# A nanobody against a plasmid stabilization protein

The surface this nanobody covers on its target, a plasmid stabilization protein from Hyphomicrobiales, runs along a helix that mixes charged and oily side chains, then across neighboring loops and a strand. All structures and binding effects described here come from computation, not measurement.

Target: MTYRVTRRPRARKDLVALWSLIAADNETAADGVLDRIEGILRMLGEHPEAGRNRDEVSAGLRSFPVGNSVLFYRLQSDRLILVRVLSYGQDIEGAAFQ

Starting binder: QVQLQESGGGLVEAGGSLRLSCLGSGLTDEIFAYGWFRQAPGKEREFVASIDSDGGNTNYADSVKGRFTISRDNAKNTVYLQMSSLKPEDTAVYYCAGFYSRDGYVWGQGTQVTVSS

Folding the sequences together gives this model.
């Protein structure tokens, strides 16, 4: 079963912030990071069970690491919903996962 | 252009161990992560494990966590799947995958693992 990938507004803001942080030093590297995330999101749409269960953080939440980032997503019907993109080691307990 | 070739599959008794290998050739510099997937007869292909190409982050399906270990030898351009405490339900064709930025991923031809009770 293939899930359609969508992004919450906060996840889109996370992606813009990530791009901007890296692009301050190297725009090509920033584009590459977003391209890798897109590739993993495509794989997760085909294999949504690949993400680690994160019910201890929020019910129904799953995560998958990509480079120095962690993708947080939920499954709803036939959709994979990207809710947050955080840096590795970022305090997830204080983050919103709406 | 990248090619992936799996090896190390075979018949093993329940409780046994097996190590799968995935040799990459061609333009492997473009791969940012590798994965192992498996497909049992009549079932959809499922994720097993993944590793970043620099060996940093790993991820495992819940069904194999604690029993399987993915690793990478950069010098040999090879990804391994060390399987321990094998169960009959681990019987499947195991596929190696290489992930490109944005454009998808490449598959090997697969190697059969059969776990007898």
């Amino acid at each position: 079963m293939t899930y359609r990938v969508t992004r919450r507004p906060r996840a889109r803001k996370d992606l813009v912030a990530l791009w901007s942080l890296i692009a301050a030093d190297n725009e090509t590297a920033a584009d590459g990071v977003l391209d890798r995330i897109e590739g993993i999101l495509r794989m997760l749409g085909e294999h949504p069970e690949a993400g680690r269960n994160r019910d201890e953080v929020s019910a129904g939440l799953r995560s998958f690491p990509v480079g120095n980032s962690v993708l947080f997503y939920r499954l709803q019907s036939d959709r994979l919903i990207l809710v947050r993109v955080l840096s590795y080691g970022q305090d997830i307990e204080g983050a919103a996962f709406q | 252009q990248v090619q992936l070739q799996e090896s190390g599959g075979g018949l093993v008794e329940a409780g046994g161990s097996l190590r799968l290998s995935c040799l990459g050739s061609g333009l492997t510099d473009e791969i940012f992560a590798y994965g192992w997937f498996r497909q049992a007869p009549g079932k959809e292909r499922e994720f097993v494990a993944s590793i970043d190409s620099d060996g940093g982050n790993t991820n495992y399906a819940d069904s194999v966590k604690g029993r399987f270990t993915i690793s990478r030898d950069n010098a040999k351009n090879t990804v391994y799947l060390q399987m321990s405490s094998l169960k009959p339900e681990d019987t499947a064709v195991y596929y190696c995958a290489g992930f490109y930025s944005r454009d998808g991923y490449v598959w090997g031809q697969g190697t059969q693992v059969t776990v007898s009770s």

Residues are numbered sequentially along each chain, not by an antibody scheme. Every mutation is in the binder, and the starting design is the first running best.

## Candidate 1

With Phe32Tyr + Asn57Ser + Asn59Met, predicted affinity falls sharply. In the starting design, Phe32 in CDR1 rests on target Arg36 and Ile40, while Asn57 and Asn59 in CDR2 hydrogen-bond to the backbone of target Gly67 and Ala50, respectively. The variant has no reliable pose, and no mutation can be singled out.

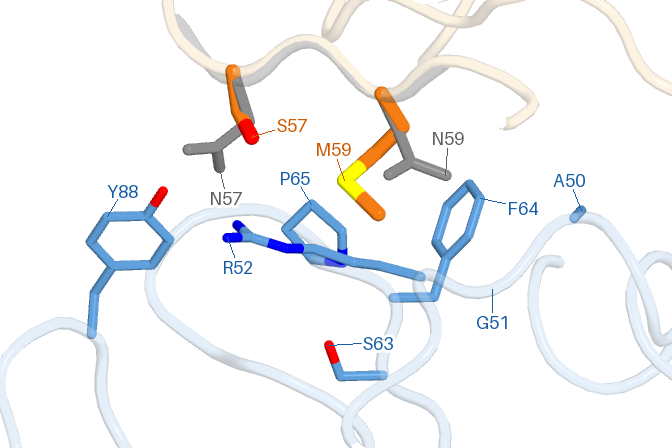
Asn59Met and Asn57Ser overlaid on the earlier pose near target Ala50, Phe64 and Pro65, with old side chains gray, new ones orange and target residues blue. The close-ups each come from a single predicted structure, whose polar contacts are dashed; the text follows the consensus of the predictions, so the two can differ.

## Candidate 2

The Arg102Tyr variant's affinity is estimated to be lower than that of the running best. Arg102 in CDR3 forms a salt bridge and a backbone-to-backbone hydrogen bond with target Asp35, and its backbone also bonds to target Arg42. Tyrosine keeps only the packing against target Glu38, so lost polar anchoring is a likely cause.

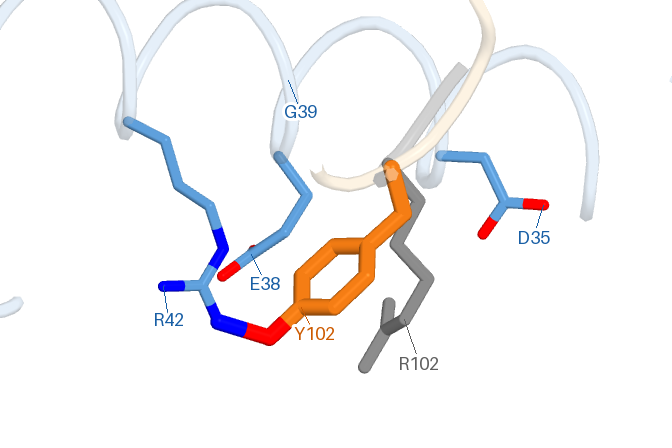
Arg102Tyr beside target Asp35, Glu38 and Arg42.

## Candidate 3

In this model, Phe99Trp appears to leave the binder worse at binding. Either ring lies against target Met43, but with tryptophan, binder Ser101 no longer packs on target Asp35 and Arg102 loses its backbone bond there. Framework Arg45 also loses its bond to target His47. The larger ring probably displaces CDR3.

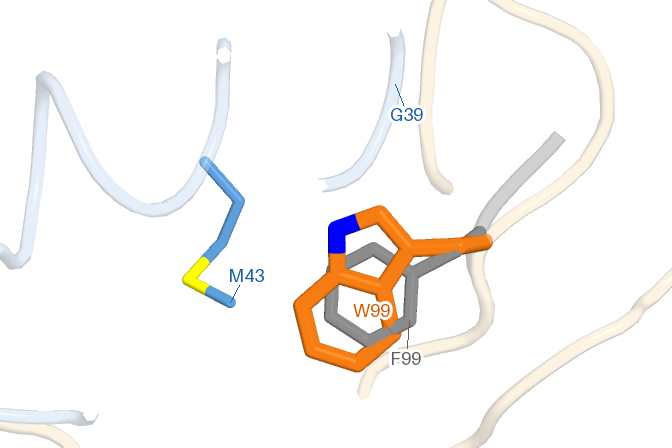
Phe99Trp beside target Gly39 and Met43.

## Candidate 4

For the Tyr100Phe variant, we'd expect weaker binding than the running best's. Tyr100 in CDR3 only grazes target Gly39, and phenylalanine makes no lasting contact. Yet binder Arg102 again loses its backbone bond to target Asp35, suggesting that the hydroxyl helps shape the loop.

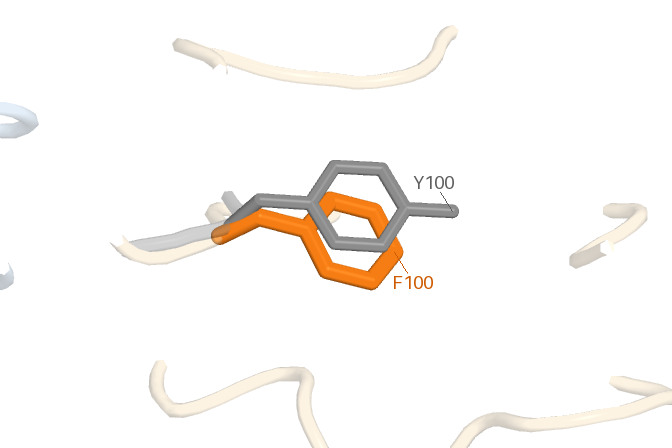
Tyr100Phe, with no target residue close enough to draw.

## Candidate 5

Ser50Arg + Ser101Leu + Arg102His gives a predicted affinity far below that of the running best. Bulky residues replace serines next to target Phe64 and Asp35, and the arginine that pairs with Asp35 is gone. Crowding is plausible, but without a dependable pose the cause stays open.

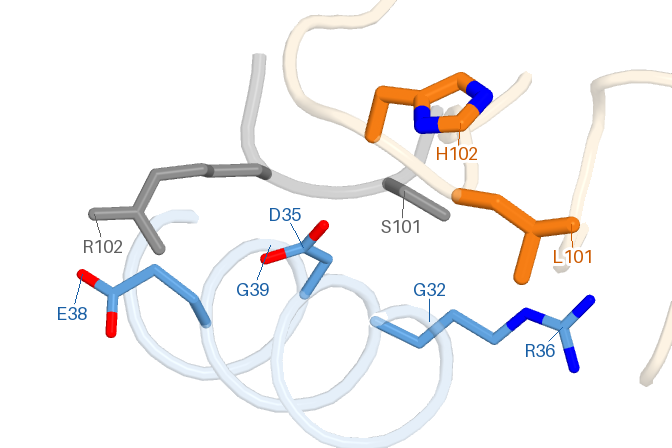
Arg102His and Ser101Leu overlaid on the earlier pose near target Asp35, Arg36 and Glu38.

## Candidate 6

With Asn59Leu + Ser101Tyr + Arg102Tyr, modelled affinity drops steeply, and no convincing pose emerges. Leucine lacks the amide that bonds to the backbone of target Ala50, and both tyrosines replace residues that contact target Asp35. Arg102Tyr is unfavorable alone; the shares of the other two are unknown.

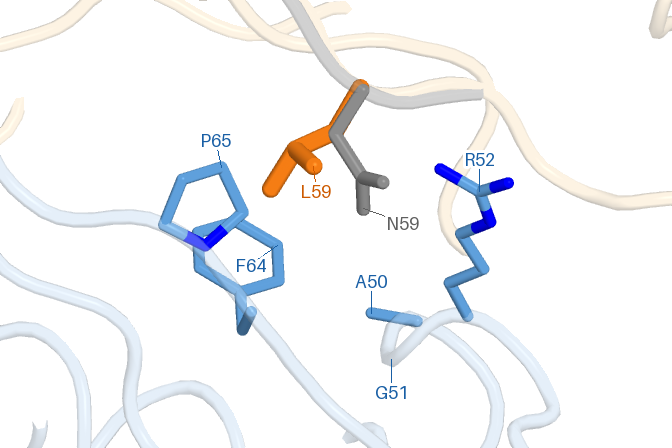
Asn59Leu overlaid on the earlier pose near target Ala50, Phe64 and Pro65.

## Candidate 7

The Asp52Glu variant's affinity is estimated to be higher than that of the running best. Aspartate at this CDR2 position hardly reaches target Gly67, whereas glutamate hydrogen-bonds to its backbone. One extra methylene apparently brings the carboxylate within range. This variant becomes the running best.

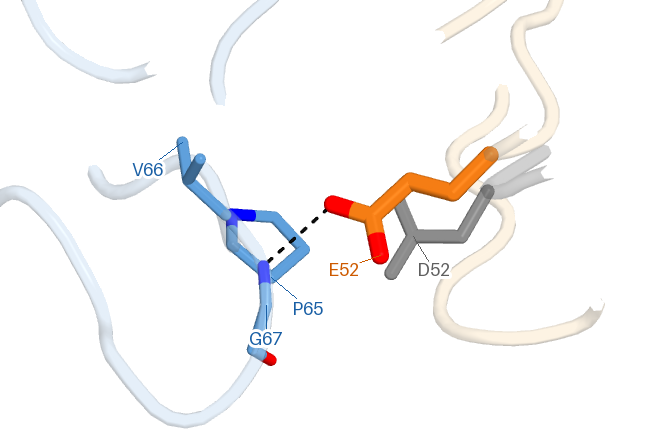
Asp52Glu beside target Pro65, Val66 and Gly67.

## Candidate 8

In this model, Phe32His appears to leave the binder much worse at binding. Histidine still lies against target Arg36 but gives up Ile40, and binder Asn57 comes away from target Pro65. A smaller, more polar ring seems a poor cover for the oily isoleucine.

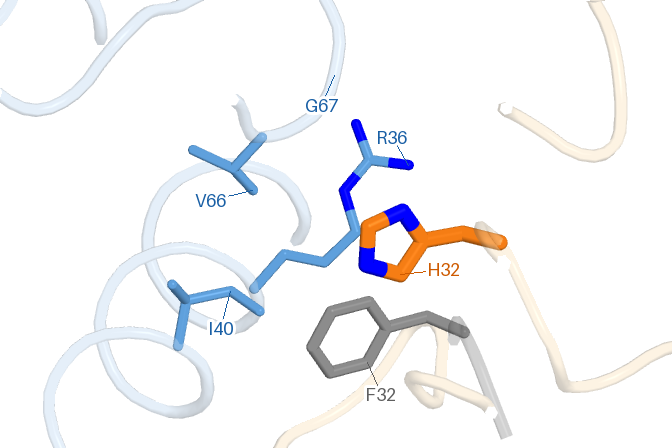
Phe32His beside target Arg36 and Ile40.

## Candidate 9

For the Glu52Lys variant, we'd expect far weaker binding than the running best's. No pose is trustworthy, but lysine reverses the charge and cannot accept a hydrogen bond, as glutamate presumably does from target Gly67. Length alone seems insufficient here.

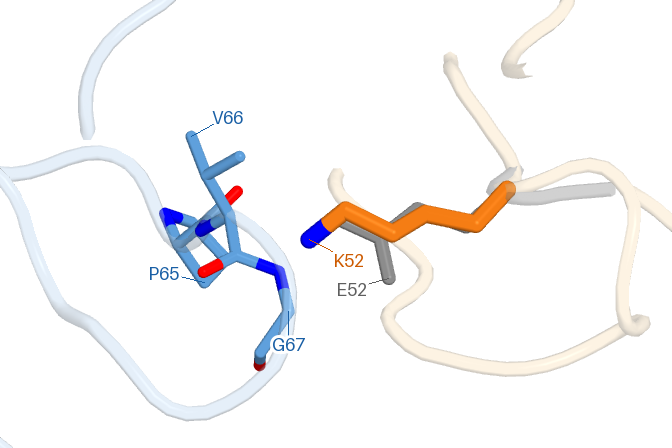
Glu52Lys overlaid on the earlier pose near target Pro65, Val66 and Gly67.

## Candidate 10

Ser50Leu gives a predicted affinity about level with that of the running best. Leucine in CDR2 packs against target Phe64, which serine only brushes. However, binder Asn57 loses touch with target Pro65, and binder Glu46 comes near the like charge of target Glu49. These effects may cancel, and Ser50 stays.

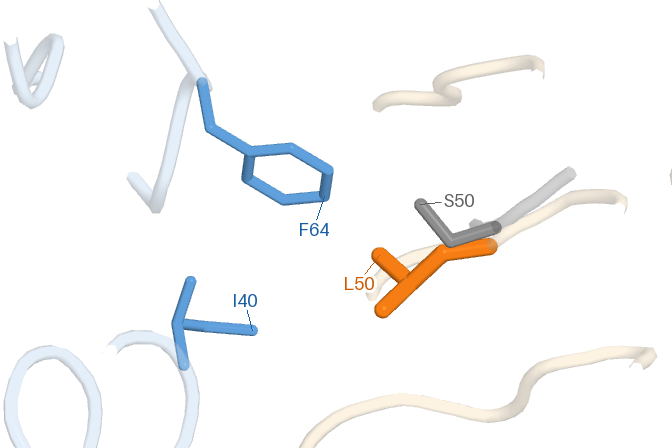
Ser50Leu beside target Ile40 and Phe64.

## Candidate 11

With Phe32Asn + Arg102His + Asp103Glu, computed affinity falls sharply. The variant gives up both the ring over target Ile40 and the salt bridge to target Asp35, while lengthening an acid that scarcely meets target Arg42. Its pose is uncertain, and the effects cannot be separated.

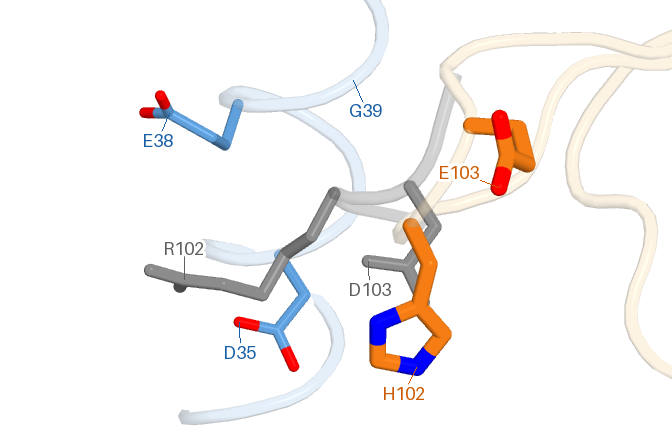
Arg102His and Asp103Glu overlaid on the earlier pose near target Asp35, Glu38 and Gly39.

## Candidate 12

The Phe32Asn variant's affinity is estimated to be far lower than that of the running best. This mutation alone leaves no reliable pose, so it could account for the previous result. As with histidine, a polar replacement seems unable to match phenylalanine against target Arg36 and Ile40.

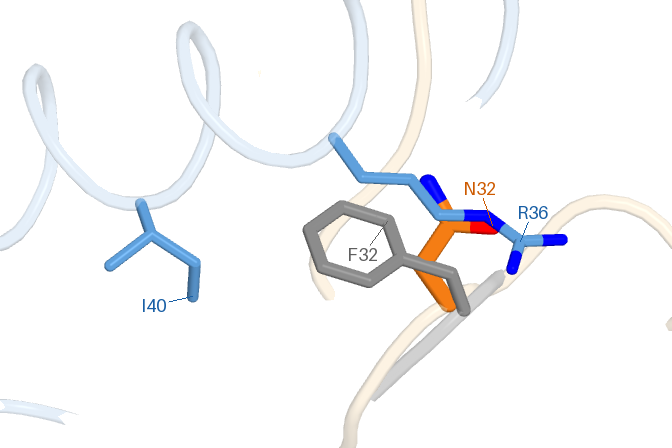
Phe32Asn overlaid on the earlier pose near target Arg36 and Ile40.

## Candidate 13

In this model, Phe99Arg appears to leave the binder much worse at binding, with no settled pose. A positive charge replaces the ring on hydrophobic target Met43, near the likewise positive target Arg42. Together with the tryptophan result, this suggests a site selective for both size and oiliness.

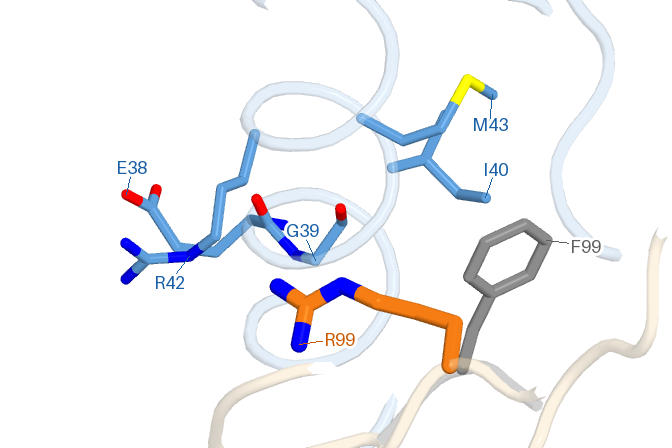
Phe99Arg overlaid on the earlier pose near target Arg42 and Met43.

## Candidate 14

For the Ser101Gly variant, we'd expect stronger binding than the running best's. Serine packs against target Asp35, whereas glycine only skims Asp35, Arg36 and Gly39. The backbone of binder Arg102, however, gains a further hydrogen bond to Asp35. Removing the side chain may let CDR3 settle against the helix. Gly101 joins Glu52 in the running best.

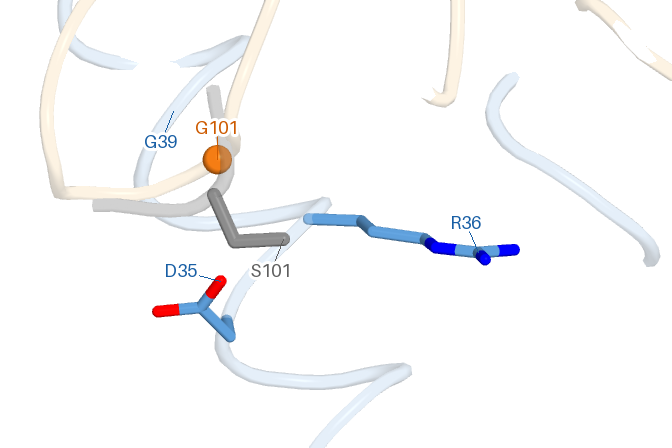
Ser101Gly beside target Asp35, Arg36 and Gly39.

## Candidate 15

Glu52Pro + Asn57Leu + Arg102Ser gives a predicted affinity far below that of the running best. Pro52 makes no lasting contact, and Leu57 packs against target Pro65 and Tyr88, so neither keeps its hydrogen bond to target Gly67. Ser102 loses the salt bridge but hydrogen-bonds to target Asp35 through both backbone and side chain. The CDR2 losses are the likelier cause, though they are not tested separately.

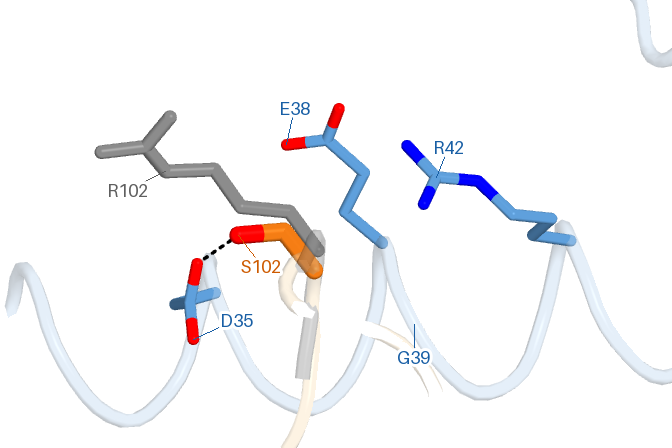
Arg102Ser beside target Asp35, Glu38 and Arg42.

## Candidate 16

With Phe32Ser + Gly101Ser + Gly104Ala, modelled affinity drops steeply, and no dependable pose remains. The ring over target Ile40 disappears, the favorable glycine beside target Asp35 reverts, and a methyl group is added near target Arg42. The first two fit earlier losses; the effect of Ala104 is unknown.

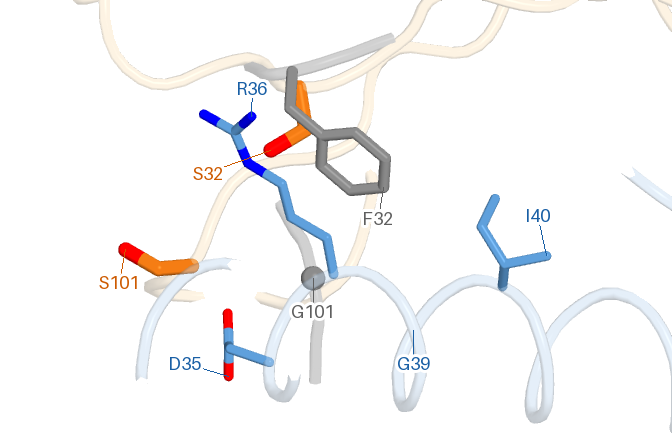
Phe32Ser and Gly101Ser overlaid on the earlier pose near target Asp35, Arg36 and Ile40.

## Candidate 17

The Ala33Met + Arg102Ser + Asp103Arg variant's affinity is estimated to be higher than that of the running best. Ala33 in CDR1 has no steady contact, whereas methionine reaches target Ile40 and Phe64, bridging helix and strand. Ser102 keeps the backbone bonds to target Asp35 and replaces the salt bridge with a side-chain hydrogen bond. Arg103, like the aspartate, only grazes target Arg42. The added hydrophobic packing is an attractive explanation, but no variant isolates it. All three mutations are kept.

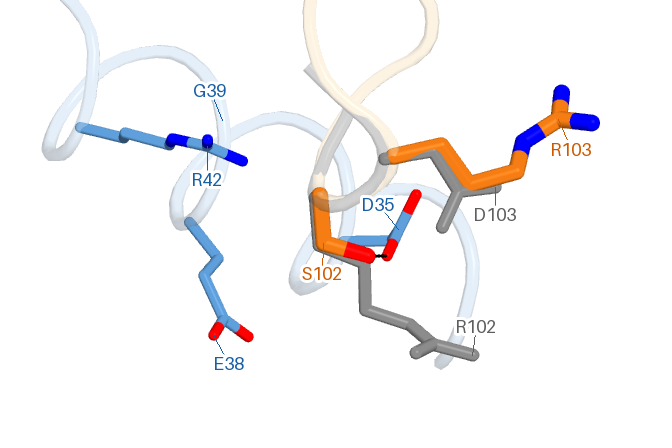
Arg102Ser and Asp103Arg beside target Asp35, Glu38 and Arg42.

## What the target wants

The best design overall is candidate 17, carrying Ala33Met + Asp52Glu + Ser101Gly + Arg102Ser + Asp103Arg. It is predicted to bind far better than the starting design, and its interface is modelled with confidence.

Final binder: QVQLQESGGGLVEAGGSLRLSCLGSGLTDEIFMYGWFRQAPGKEREFVASIESDGGNTNYADSVKGRFTISRDNAKNTVYLQMSSLKPEDTAVYYCAGFYGSRGYVWGQGTQVTVSS

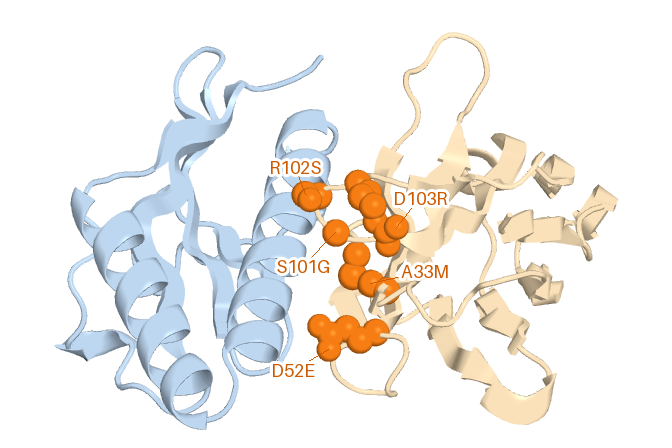
The final complex, with the target pale blue, the binder pale orange and side chains that differ from the start as orange spheres.

The predictions favor hydrophobic cover for target Ile40, Met43 and Phe64, supplied by phenylalanine at binder positions 32 and 99 and, in the best design, methionine at 33. Framework Phe37 and Phe47 extend this cover, although neither is varied.

Around that core, they favor well-placed hydrogen bonds: binder Glu52 and Asn57 to the backbone of target Gly67, and binder Asn59 to that of target Ala50. The asparagines are changed only in combinations, so their case is less certain. At target Asp35, the preferred CDR3 has Tyr100, Gly101 and a residue 102 that bonds through its backbone; the salt bridge appears dispensable.

The predictions disfavor polar replacements at binder position 32, tryptophan or arginine at 99, lysine at 52 and tyrosine at 102. Added packing, as with Leu50, may bring no gain when a neighboring contact is lost.